Client: The target is a DUF6968 family protein from Brevibacterium aurantiacum: MFTHIFYSHFHGASVRVSMDRPQQQHDGDYYCTVNIQCAKAEVDTSMNAYGVDPFQAIEAAVTIARAQMKHMDPELIVS

My starting binder is a nanobody, numbered sequentially along its chain: QVQLQESGGGLVQAGGSLRLSCAASGNRRLLELLGWYRQAPGKEREFVAAIFRNGSTVYADSVKGRFTISRDNAKNTVYLQMNSLKPEDTAVYYCASLLGNYWGQGTQVTVSS

Predicted complex (target, then binder):
Amino acid sequence: MFTHIFYSHFHGASVRVSMDRPQQQHDGDYYCTVNIQCAKAEVDTSMNAYGVDPFQAIEAAVTIARAQMKHMDPELIVS
Amino acid sequence: QVQLQESGGGLVQAGGSLRLSCAASGNRRLLELLGWYRQAPGKEREFVAAIFRNGSTVYADSVKGRFTISRDNAKNTVYLQMNSLKPEDTAVYYCASLLGNYWGQGTQVTVSS
């Protein structure tokens, strides 16, 4: 599991982003779980990013996590 | 820049289905990751689902198994099939370009018991 904590100027609070290792579903596809937590904003969202192999799932999870960081702090530069 | 136009919202009874559409246009890189957020009265906007150009999908746990996101890359149109709808799904649904932080005007979905 991977966890990153940053301060959101927009919410005036720390935000925790976590990502689990890829796991395989019964249908053969893979997913990574990303969680976004910010207690002050009452955010506790879990989401699953899917791919046909573990690397595609990881790529999707990283991309969504970075997009969520920008959503939680629009001043954050995410290229 | 990105333009996003939602359609397909409406009133439906619990247990029913709706299909939302979002026509997207603009900067090609910013159309790579398209999706949906929703906002109920008095609550913050929450993530629902997103889909990459390559077909990879992301779903919030709250809609897993009930909602399906898809896209037509030739038309740059994203769809959200919402099944087994519940009153707690009532919200304004926003189409989004997640990489560019662009939003549509929203479409109302109301689920009656």
């Amino acid at each position: 599991m991977f966890t990153h904590i940053f301060y959101s100027h927009f919410h005036g609070a720390s935000v925790r982003v976590s990502m689990d290792r890829p796991q395989q579903q019964h249908d053969g596809d893979y997913y990574c779980t990303v969680n976004i937590q910010c207690a002050k904003a009452e955010v506790d969202t879990s989401m699953n990013a899917y791919g046909v192999d573990p690397f595609q799932a990881i790529e999707a999870a990283v991309t969504i996590a970075r997009a969520q960081m920008k959503h939680m702090d629009p001043e954050l530069i995410v290229s | 820049q990105v333009q996003l136009q939602e359609s397909g919202g409406g009133l439906v009874q619990a247990g029913g289905s709706l299909r939302l559409s979002c026509a997207a246009s603009g900067n090609r890189r910013l159309l790579e990751l398209l999706g949906w957020y929703r906002q109920a009265p008095g609550k913050e906007r929450e993530f629902v689902a997103a889909i990459f150009r390559n077909g990879s999908t992301v779903y919030a746990d709250s809609v897993k198994g009930r909602f399906t996101i898809s896209r037509d890359n030739a038309k740059n149109t994203v769809y959200l099939q919402m099944n087994s709808l519940k009153p707690e799904d009532t919200a304004v649904y926003y189409c989004a370009s997640l990489l560019g932080n662009y939003w549509g005007q929203g479409t109302q979905v109301t689920v009656s018991s």

Where do they meet?

Consultant: Every structure and outcome here is computed, with no binding measurements behind it. The site combines a target strand, Ser46 to Tyr50, with a helical face running from Gln56 to His71. Binder Thr57, Tyr59 and Asp61 make backbone hydrogen bonds to target Tyr50, Asn48 and Ser46, respectively. Binder Phe47, Phe52 and Val58 cover largely nonpolar surface, while binder Tyr37 hydrogen-bonds to target Gln68 and joins Trp103 against target His71. Each mutant is compared with the parent sequence, meaning the best design so far.

Client: Is Phe52→Met/Ser56→Tyr/Leu98→Ile/Asn101→Gln enhancing, neutral or detrimental?

Consultant: Strongly detrimental, by prediction. In the parent, Phe52 rests on target Ala60 and Thr63, while the other three only graze the target. The mutant has no reliable modelled pose, so neither new contacts nor a culprit can be identified.

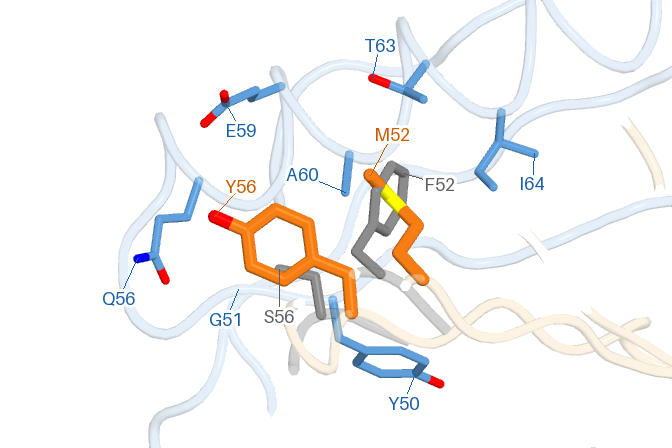
Ser56→Tyr and Phe52→Met near target Tyr50, Gln56, Ala60 and Thr63, with old side chains gray, new ones orange and target residues blue. Dashes in these pictures mark polar contacts in a single prediction; the text goes by what most predictions agree on, which may be fewer bonds.

Client: Hypothetically, would Tyr59→Gly make binding worse or better?

Consultant: Much worse, the prediction says, with no convincing pose. Binder Tyr59 pairs its backbone with target Asn48 and lays its ring against target Tyr50. Glycine could still form that hydrogen bond, but it lacks the ring and probably loosens the strand.

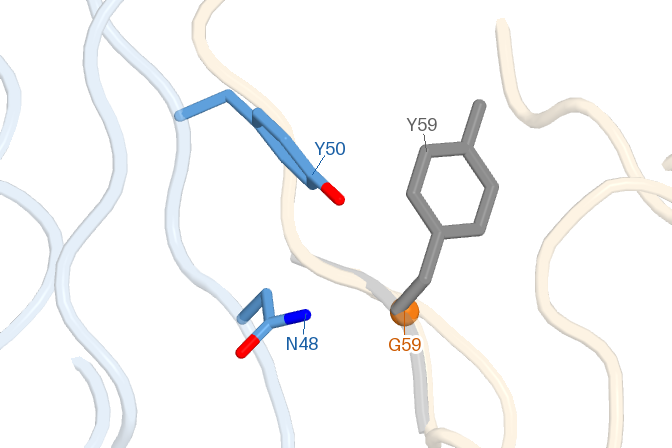
Tyr59→Gly, laid onto the parent's pose, beside target Asn48 and Tyr50.

Client: What's the verdict on Leu33→Ile/Phe52→Trp/Thr57→Leu/Leu98→Phe?

Consultant: Unfavourable, with far weaker predicted binding and no settled pose. Tryptophan may crowd target Ala60 and Thr63, and leucine may support the pairing with target Tyr50 less well than strand-friendly threonine. With both leucines at the helix also replaced, the cause stays open.

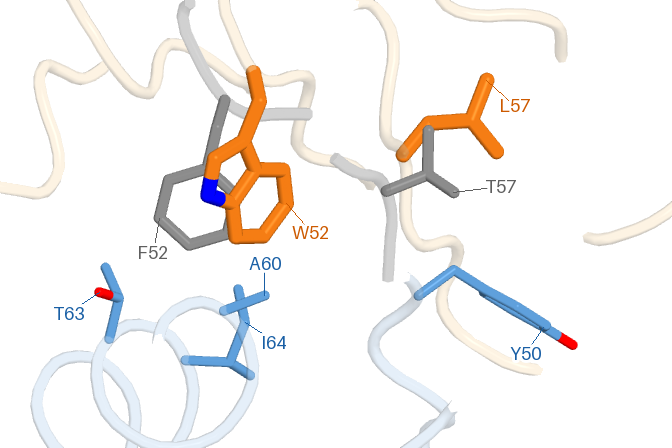
Phe52→Trp and Thr57→Leu with target Tyr50, Ala60, Thr63 and Ile64.

Client: Describe the binding consequence of Leu98→Asn.

Consultant: A steep predicted decline. Binder Leu98, in CDR3, only brushes target Ile64, Ala67 and Gln68, yet the mutant has no dependable pose. A polar amide may be costly beside this mostly nonpolar patch, or the leucine may help shape its own loop.

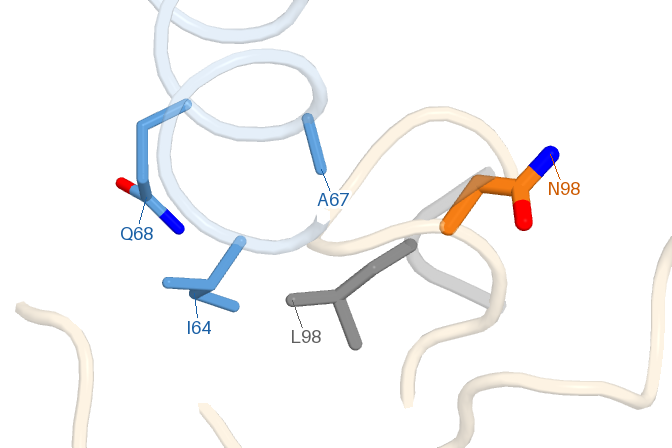
Leu98→Asn, laid onto the parent's pose, near target Ile64, Ala67 and Gln68.

Client: Judge Ser56→Ala: does binding drop?

Consultant: No, predicted binding climbs, and this becomes the parent sequence. The binder's serine skims target Tyr50, Gly51, Gln56 and Ala60, whereas alanine settles against target Gln56. Removing a hydroxyl with no apparent partner probably makes this spot easier to bury.

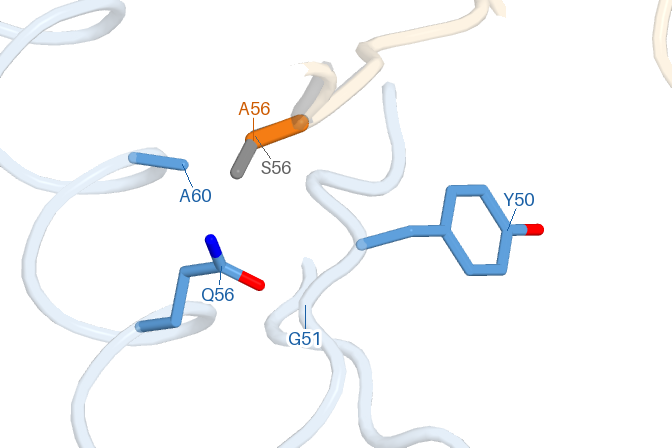
Ser56→Ala among target Tyr50, Gly51, Gln56 and Ala60.

Client: Does Phe52→Tyr do anything to binding at all?

Consultant: Yes, it is predicted to weaken it greatly. Both rings lie against target Ala60 and Thr63, so the contacts alone don't explain the loss. The added hydroxyl may be too bulky or too polar for this part of the helix.

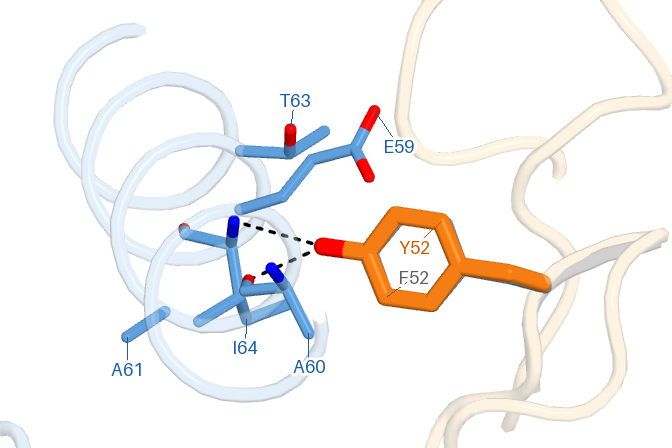
Phe52→Tyr beside target Glu59, Ala60, Thr63 and Ile64.

Client: How would you classify Asn54→Leu/Tyr59→Phe/Leu98→Gly/Asn101→Arg?

Consultant: As highly detrimental in the prediction, with no trustworthy pose. Binder Asn54 only grazes target Gln56, and Asn101 has no steady partner. Phenylalanine keeps a ring for target Tyr50, while glycine removes the side chain near target Ile64 and Ala67. That removal is a plausible cause, but it isn't isolated.

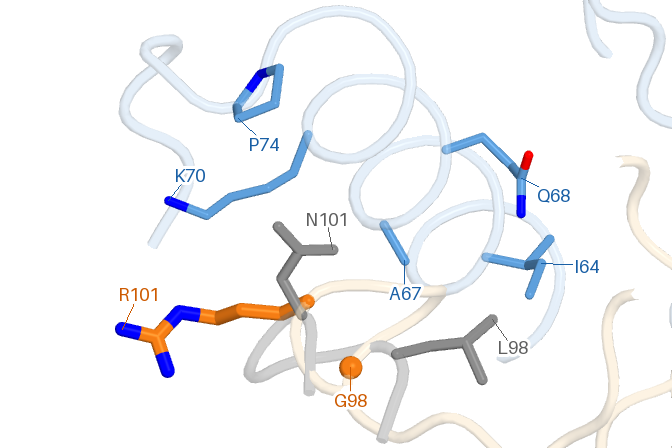
Asn101→Arg and Leu98→Gly, laid onto the parent's pose, near target Ile64, Ala67, Gln68 and Lys70.

Client: Would Phe52→Trp/Val58→Pro/Tyr59→Leu/Leu98→Arg make the binder worse or better?

Consultant: Far worse, as modelled, and its placement is uncertain. Binder Val58 nestles among target Met47, Ala49 and Ile64, and proline there could distort the paired strand. The mutant also loses the ring against target Tyr50, enlarges position 52 and puts a charge at 98, so several explanations compete.

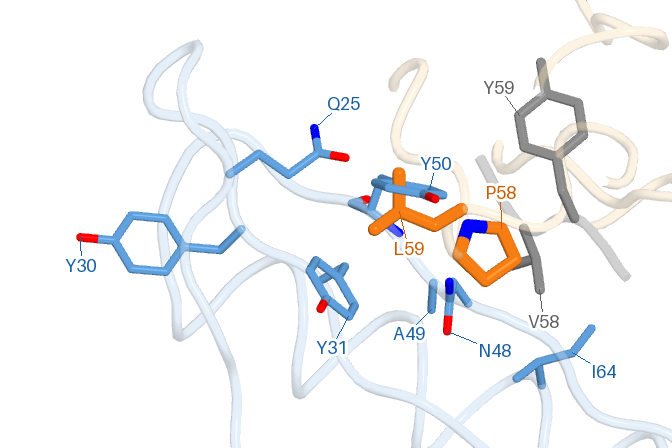
Val58→Pro and Tyr59→Leu, laid onto the parent's pose, near target Asn48, Ala49, Tyr50 and Ile64.

Client: And the verdict on Leu33→Phe?

Consultant: Neutral. Predicted binding is about unchanged, so the parent stays. The CDR1 ring meets target Thr63 and Ile64 more fully than leucine does. Binder Leu98 gains contact with target Ala67, and Arg45 gains a backbone hydrogen bond to target His71, but Trp103 loses that histidine. The gains and the loss may cancel.

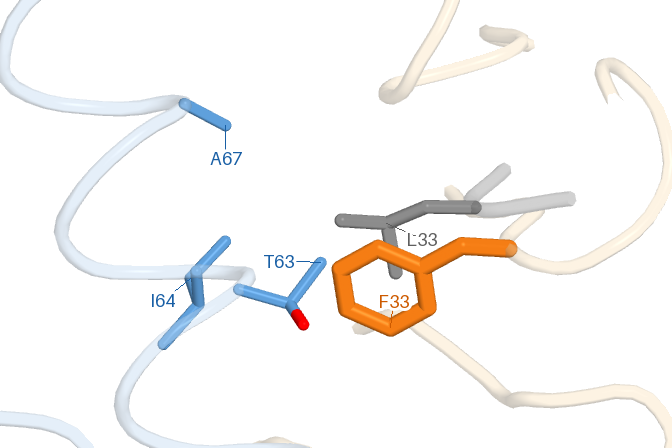
Leu33→Phe facing target Thr63, Ile64 and Ala67.

Client: In brief, what follows from Phe52→Val/Thr57→Glu/Val58→Arg/Asn101→Phe?

Consultant: A sharp decline in predicted binding, without a credible pose. Arginine brings a long, charged side chain to valine's nonpolar seat by target Met47, Ala49 and Ile64. That looks unsuitable, though the other three substitutions could contribute.

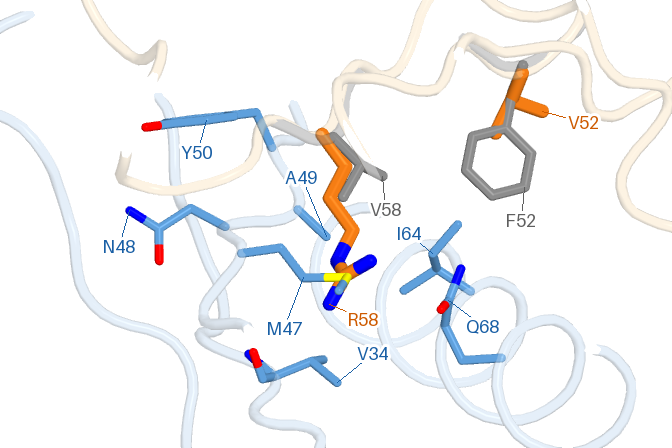
Val58→Arg and Phe52→Val, laid onto the parent's pose, near target Met47, Ala49, Tyr50 and Ile64.

Client: Does binding drop with Val58→Ser?

Consultant: Yes, it is expected to drop heavily, and no clear pose emerges. Here the valine is the only residue changed. Serine is smaller and polar, so it presumably cannot cover target Met47, Ala49 and Ile64, where strand meets helix.

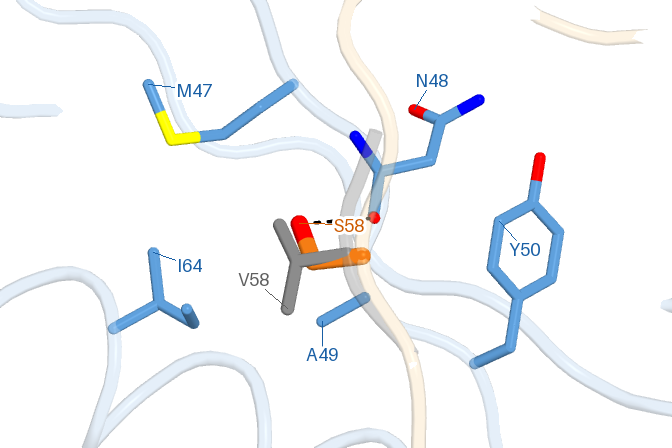
Val58→Ser with target Met47, Asn48, Ala49, Tyr50 and Ile64.

Client: Does Phe52→Leu have any effect?

Consultant: Yes, it strengthens predicted binding, and it joins Ala56 in the parent sequence. Leucine touches target Ala60 and Thr63 just as phenylalanine does, so the partners don't account for the gain. Given the tyrosine result, I infer that a compact nonpolar side chain fits this helix face more comfortably.

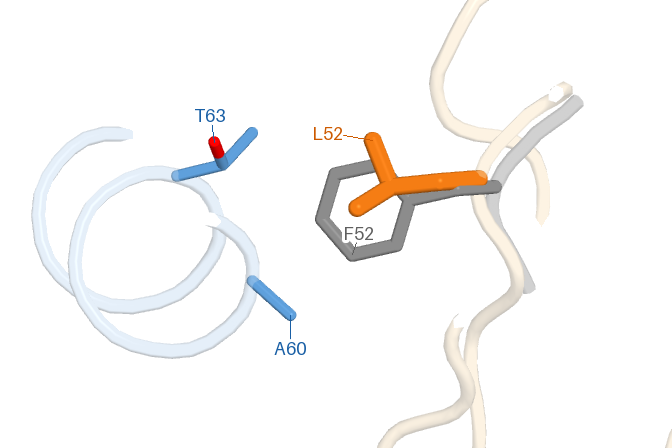
Phe52→Leu against target Ala60 and Thr63.

Client: Enhancing, neutral or detrimental for Leu30→Asp?

Consultant: Neutral by prediction, leaving the parent as it is. Neither residue makes lasting contact with the target, which probably explains why this CDR1 position tolerates such different chemistry.

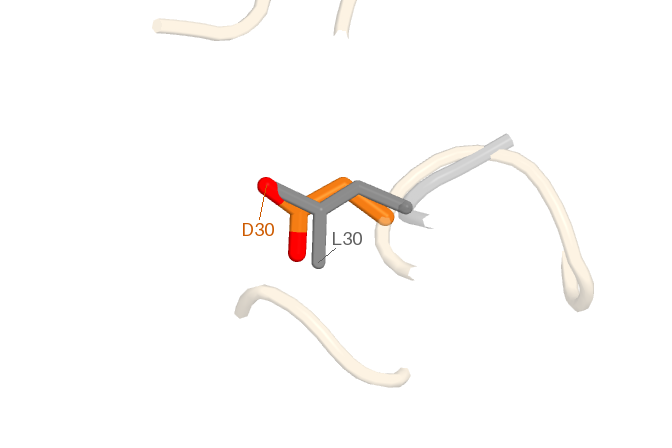
Leu30→Asp, with no target residue close enough to be drawn.

Client: Would Leu30→Asp/Arg53→Tyr/Leu98→Pro/Asn101→Asp be worse or better?

Consultant: Better, according to the prediction, and all four enter the parent sequence. Pro98 sits against target Ala67, which leucine only brushes. Asp101, unlike the asparagine, reaches target Lys70, whose charge complements it. Binder Leu99 also gains target Arg66 and Ala67, and Leu33 gains target Thr63.

Positions 30 and 53 still have no steady partner. Proline may hold CDR3 in a useful shape, but no substitution can take sole credit, and Asp30 alone is neutral.

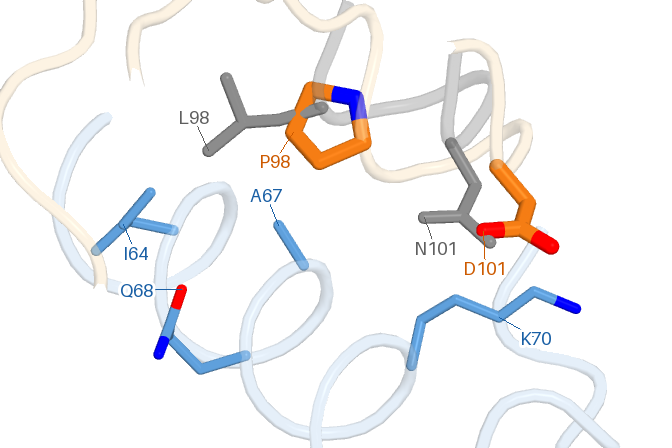
Leu98→Pro and Asn101→Asp beside target Ile64, Ala67, Gln68 and Lys70.

Client: What's your verdict on Leu52→His/Thr57→Tyr/Val58→Leu/Asp101→Tyr?

Consultant: Unfavourable, with much weaker predicted binding. There are new contacts: His52 hydrogen-bonds to target Thr63, Tyr57 to target Asp29, and Leu58 reaches target Asn48. Tyr101 still meets target Lys70, without the negative charge.

However, the binder shifts. Its Tyr37 loses target Gln68 and His71, and its Phe47 loses target Ile64. Those framework contacts may be worth more than the additions.

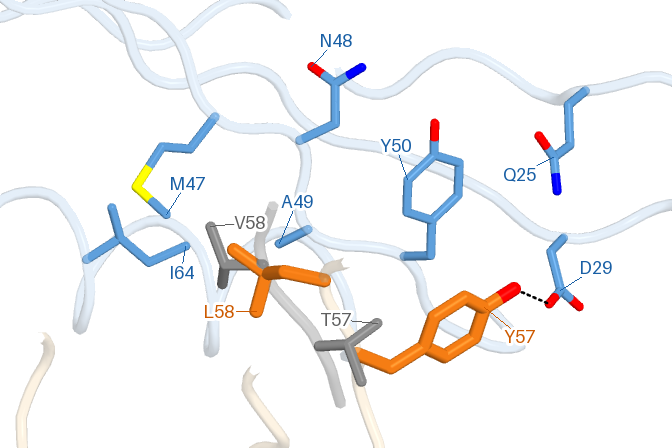
Val58→Leu and Thr57→Tyr near target Asp29, Met47, Asn48, Tyr50 and Ile64.

Client: Sum up the consequence of Val58→Ile/Pro98→Met/Leu99→Asn/Asp101→Phe.

Consultant: A large predicted decline. Ile58 keeps valine's partners, but Met98 touches target Ile64 instead of Ala67, and Asn99 gives up leucine's hold on target Arg66 and Ala67. Phe101 meets target Lys70 and His71 with no complementary charge. I suspect the CDR3 changes, although none is tested alone.

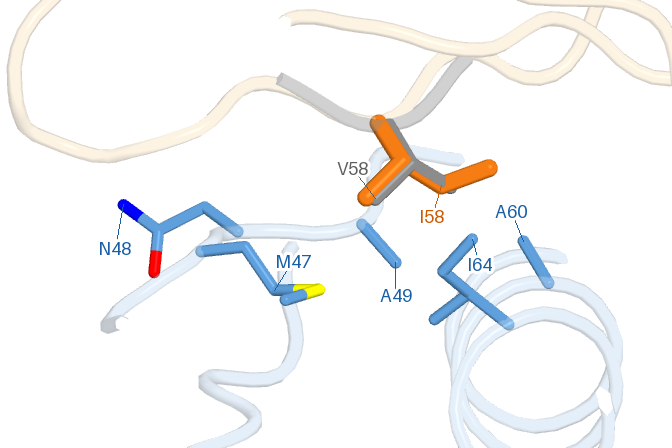
Val58→Ile among target Met47, Ala49, Ala60 and Ile64.

Client: Judge Asn54→Ser: does binding fall?

Consultant: No, it holds about steady in the prediction, and the parent keeps Asn54. The asparagine lies against target Gln56 and hydrogen-bonds to target Glu59, while the shorter serine only skims Gln56. That bond may be worth little, or a new contact between binder Arg45 and target His71 may compensate.

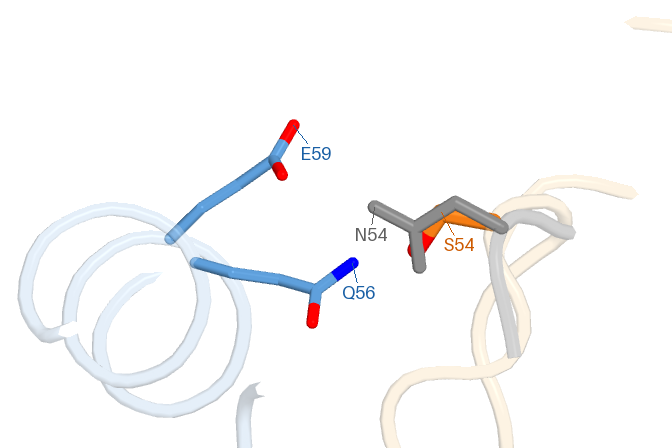
Asn54→Ser near target Gln56 and Glu59.

Client: Which design comes out best overall?

Consultant: The one carrying Leu30→Asp/Phe52→Leu/Arg53→Tyr/Ser56→Ala/Leu98→Pro/Asn101→Asp. It is predicted to bind far better than the start, with a confidently modelled interface. Its sequence is: QVQLQESGGGLVQAGGSLRLSCAASGNRRDLELLGWYRQAPGKEREFVAAILYNGATVYADSVKGRFTISRDNAKNTVYLQMNSLKPEDTAVYYCASPLGDYWGQGTQVTVSS

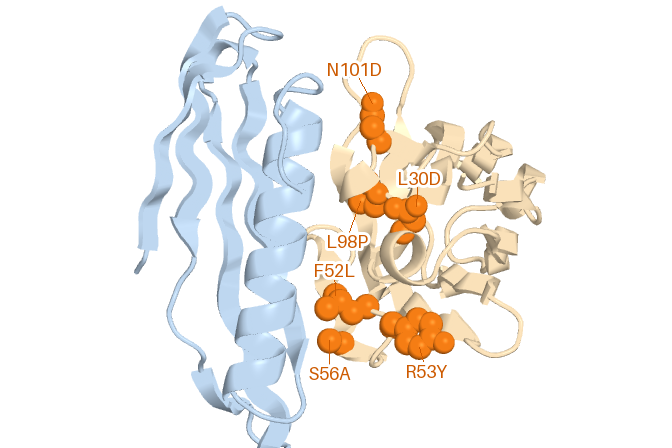
The whole final complex, with the target pale blue, the binder pale orange and side chains that differ from the start as orange spheres.

Client: So what does this target want from a binder?

Consultant: The predictions favour backbone pairing with the target strand through binder positions 57, 59 and 61, backed by Tyr59 against target Tyr50 and nonpolar Val58 among target Met47, Ala49 and Ile64. Along the target helix, they favour modest nonpolar side chains: Ala56 by target Gln56 and Leu52 over target Glu59 and Ala60.

In CDR3, they favour Pro98 and Leu99 around target Ala67 with acidic Asp101 by target Lys70, though that evidence comes from combined substitutions. The best design also keeps its framework contacts, with Phe47 on target Met47 and Ile64, Tyr37 bonded to target Gln68, and Tyr37 and Trp103 against target His71.

Binder positions 30, 33 and 54 each tolerate the substitution tested alone. The predictions argue against tyrosine at 52, serine at 58, glycine at 59 and asparagine at 98, and they caution against gaining contacts at the price of pulling the framework off the helix.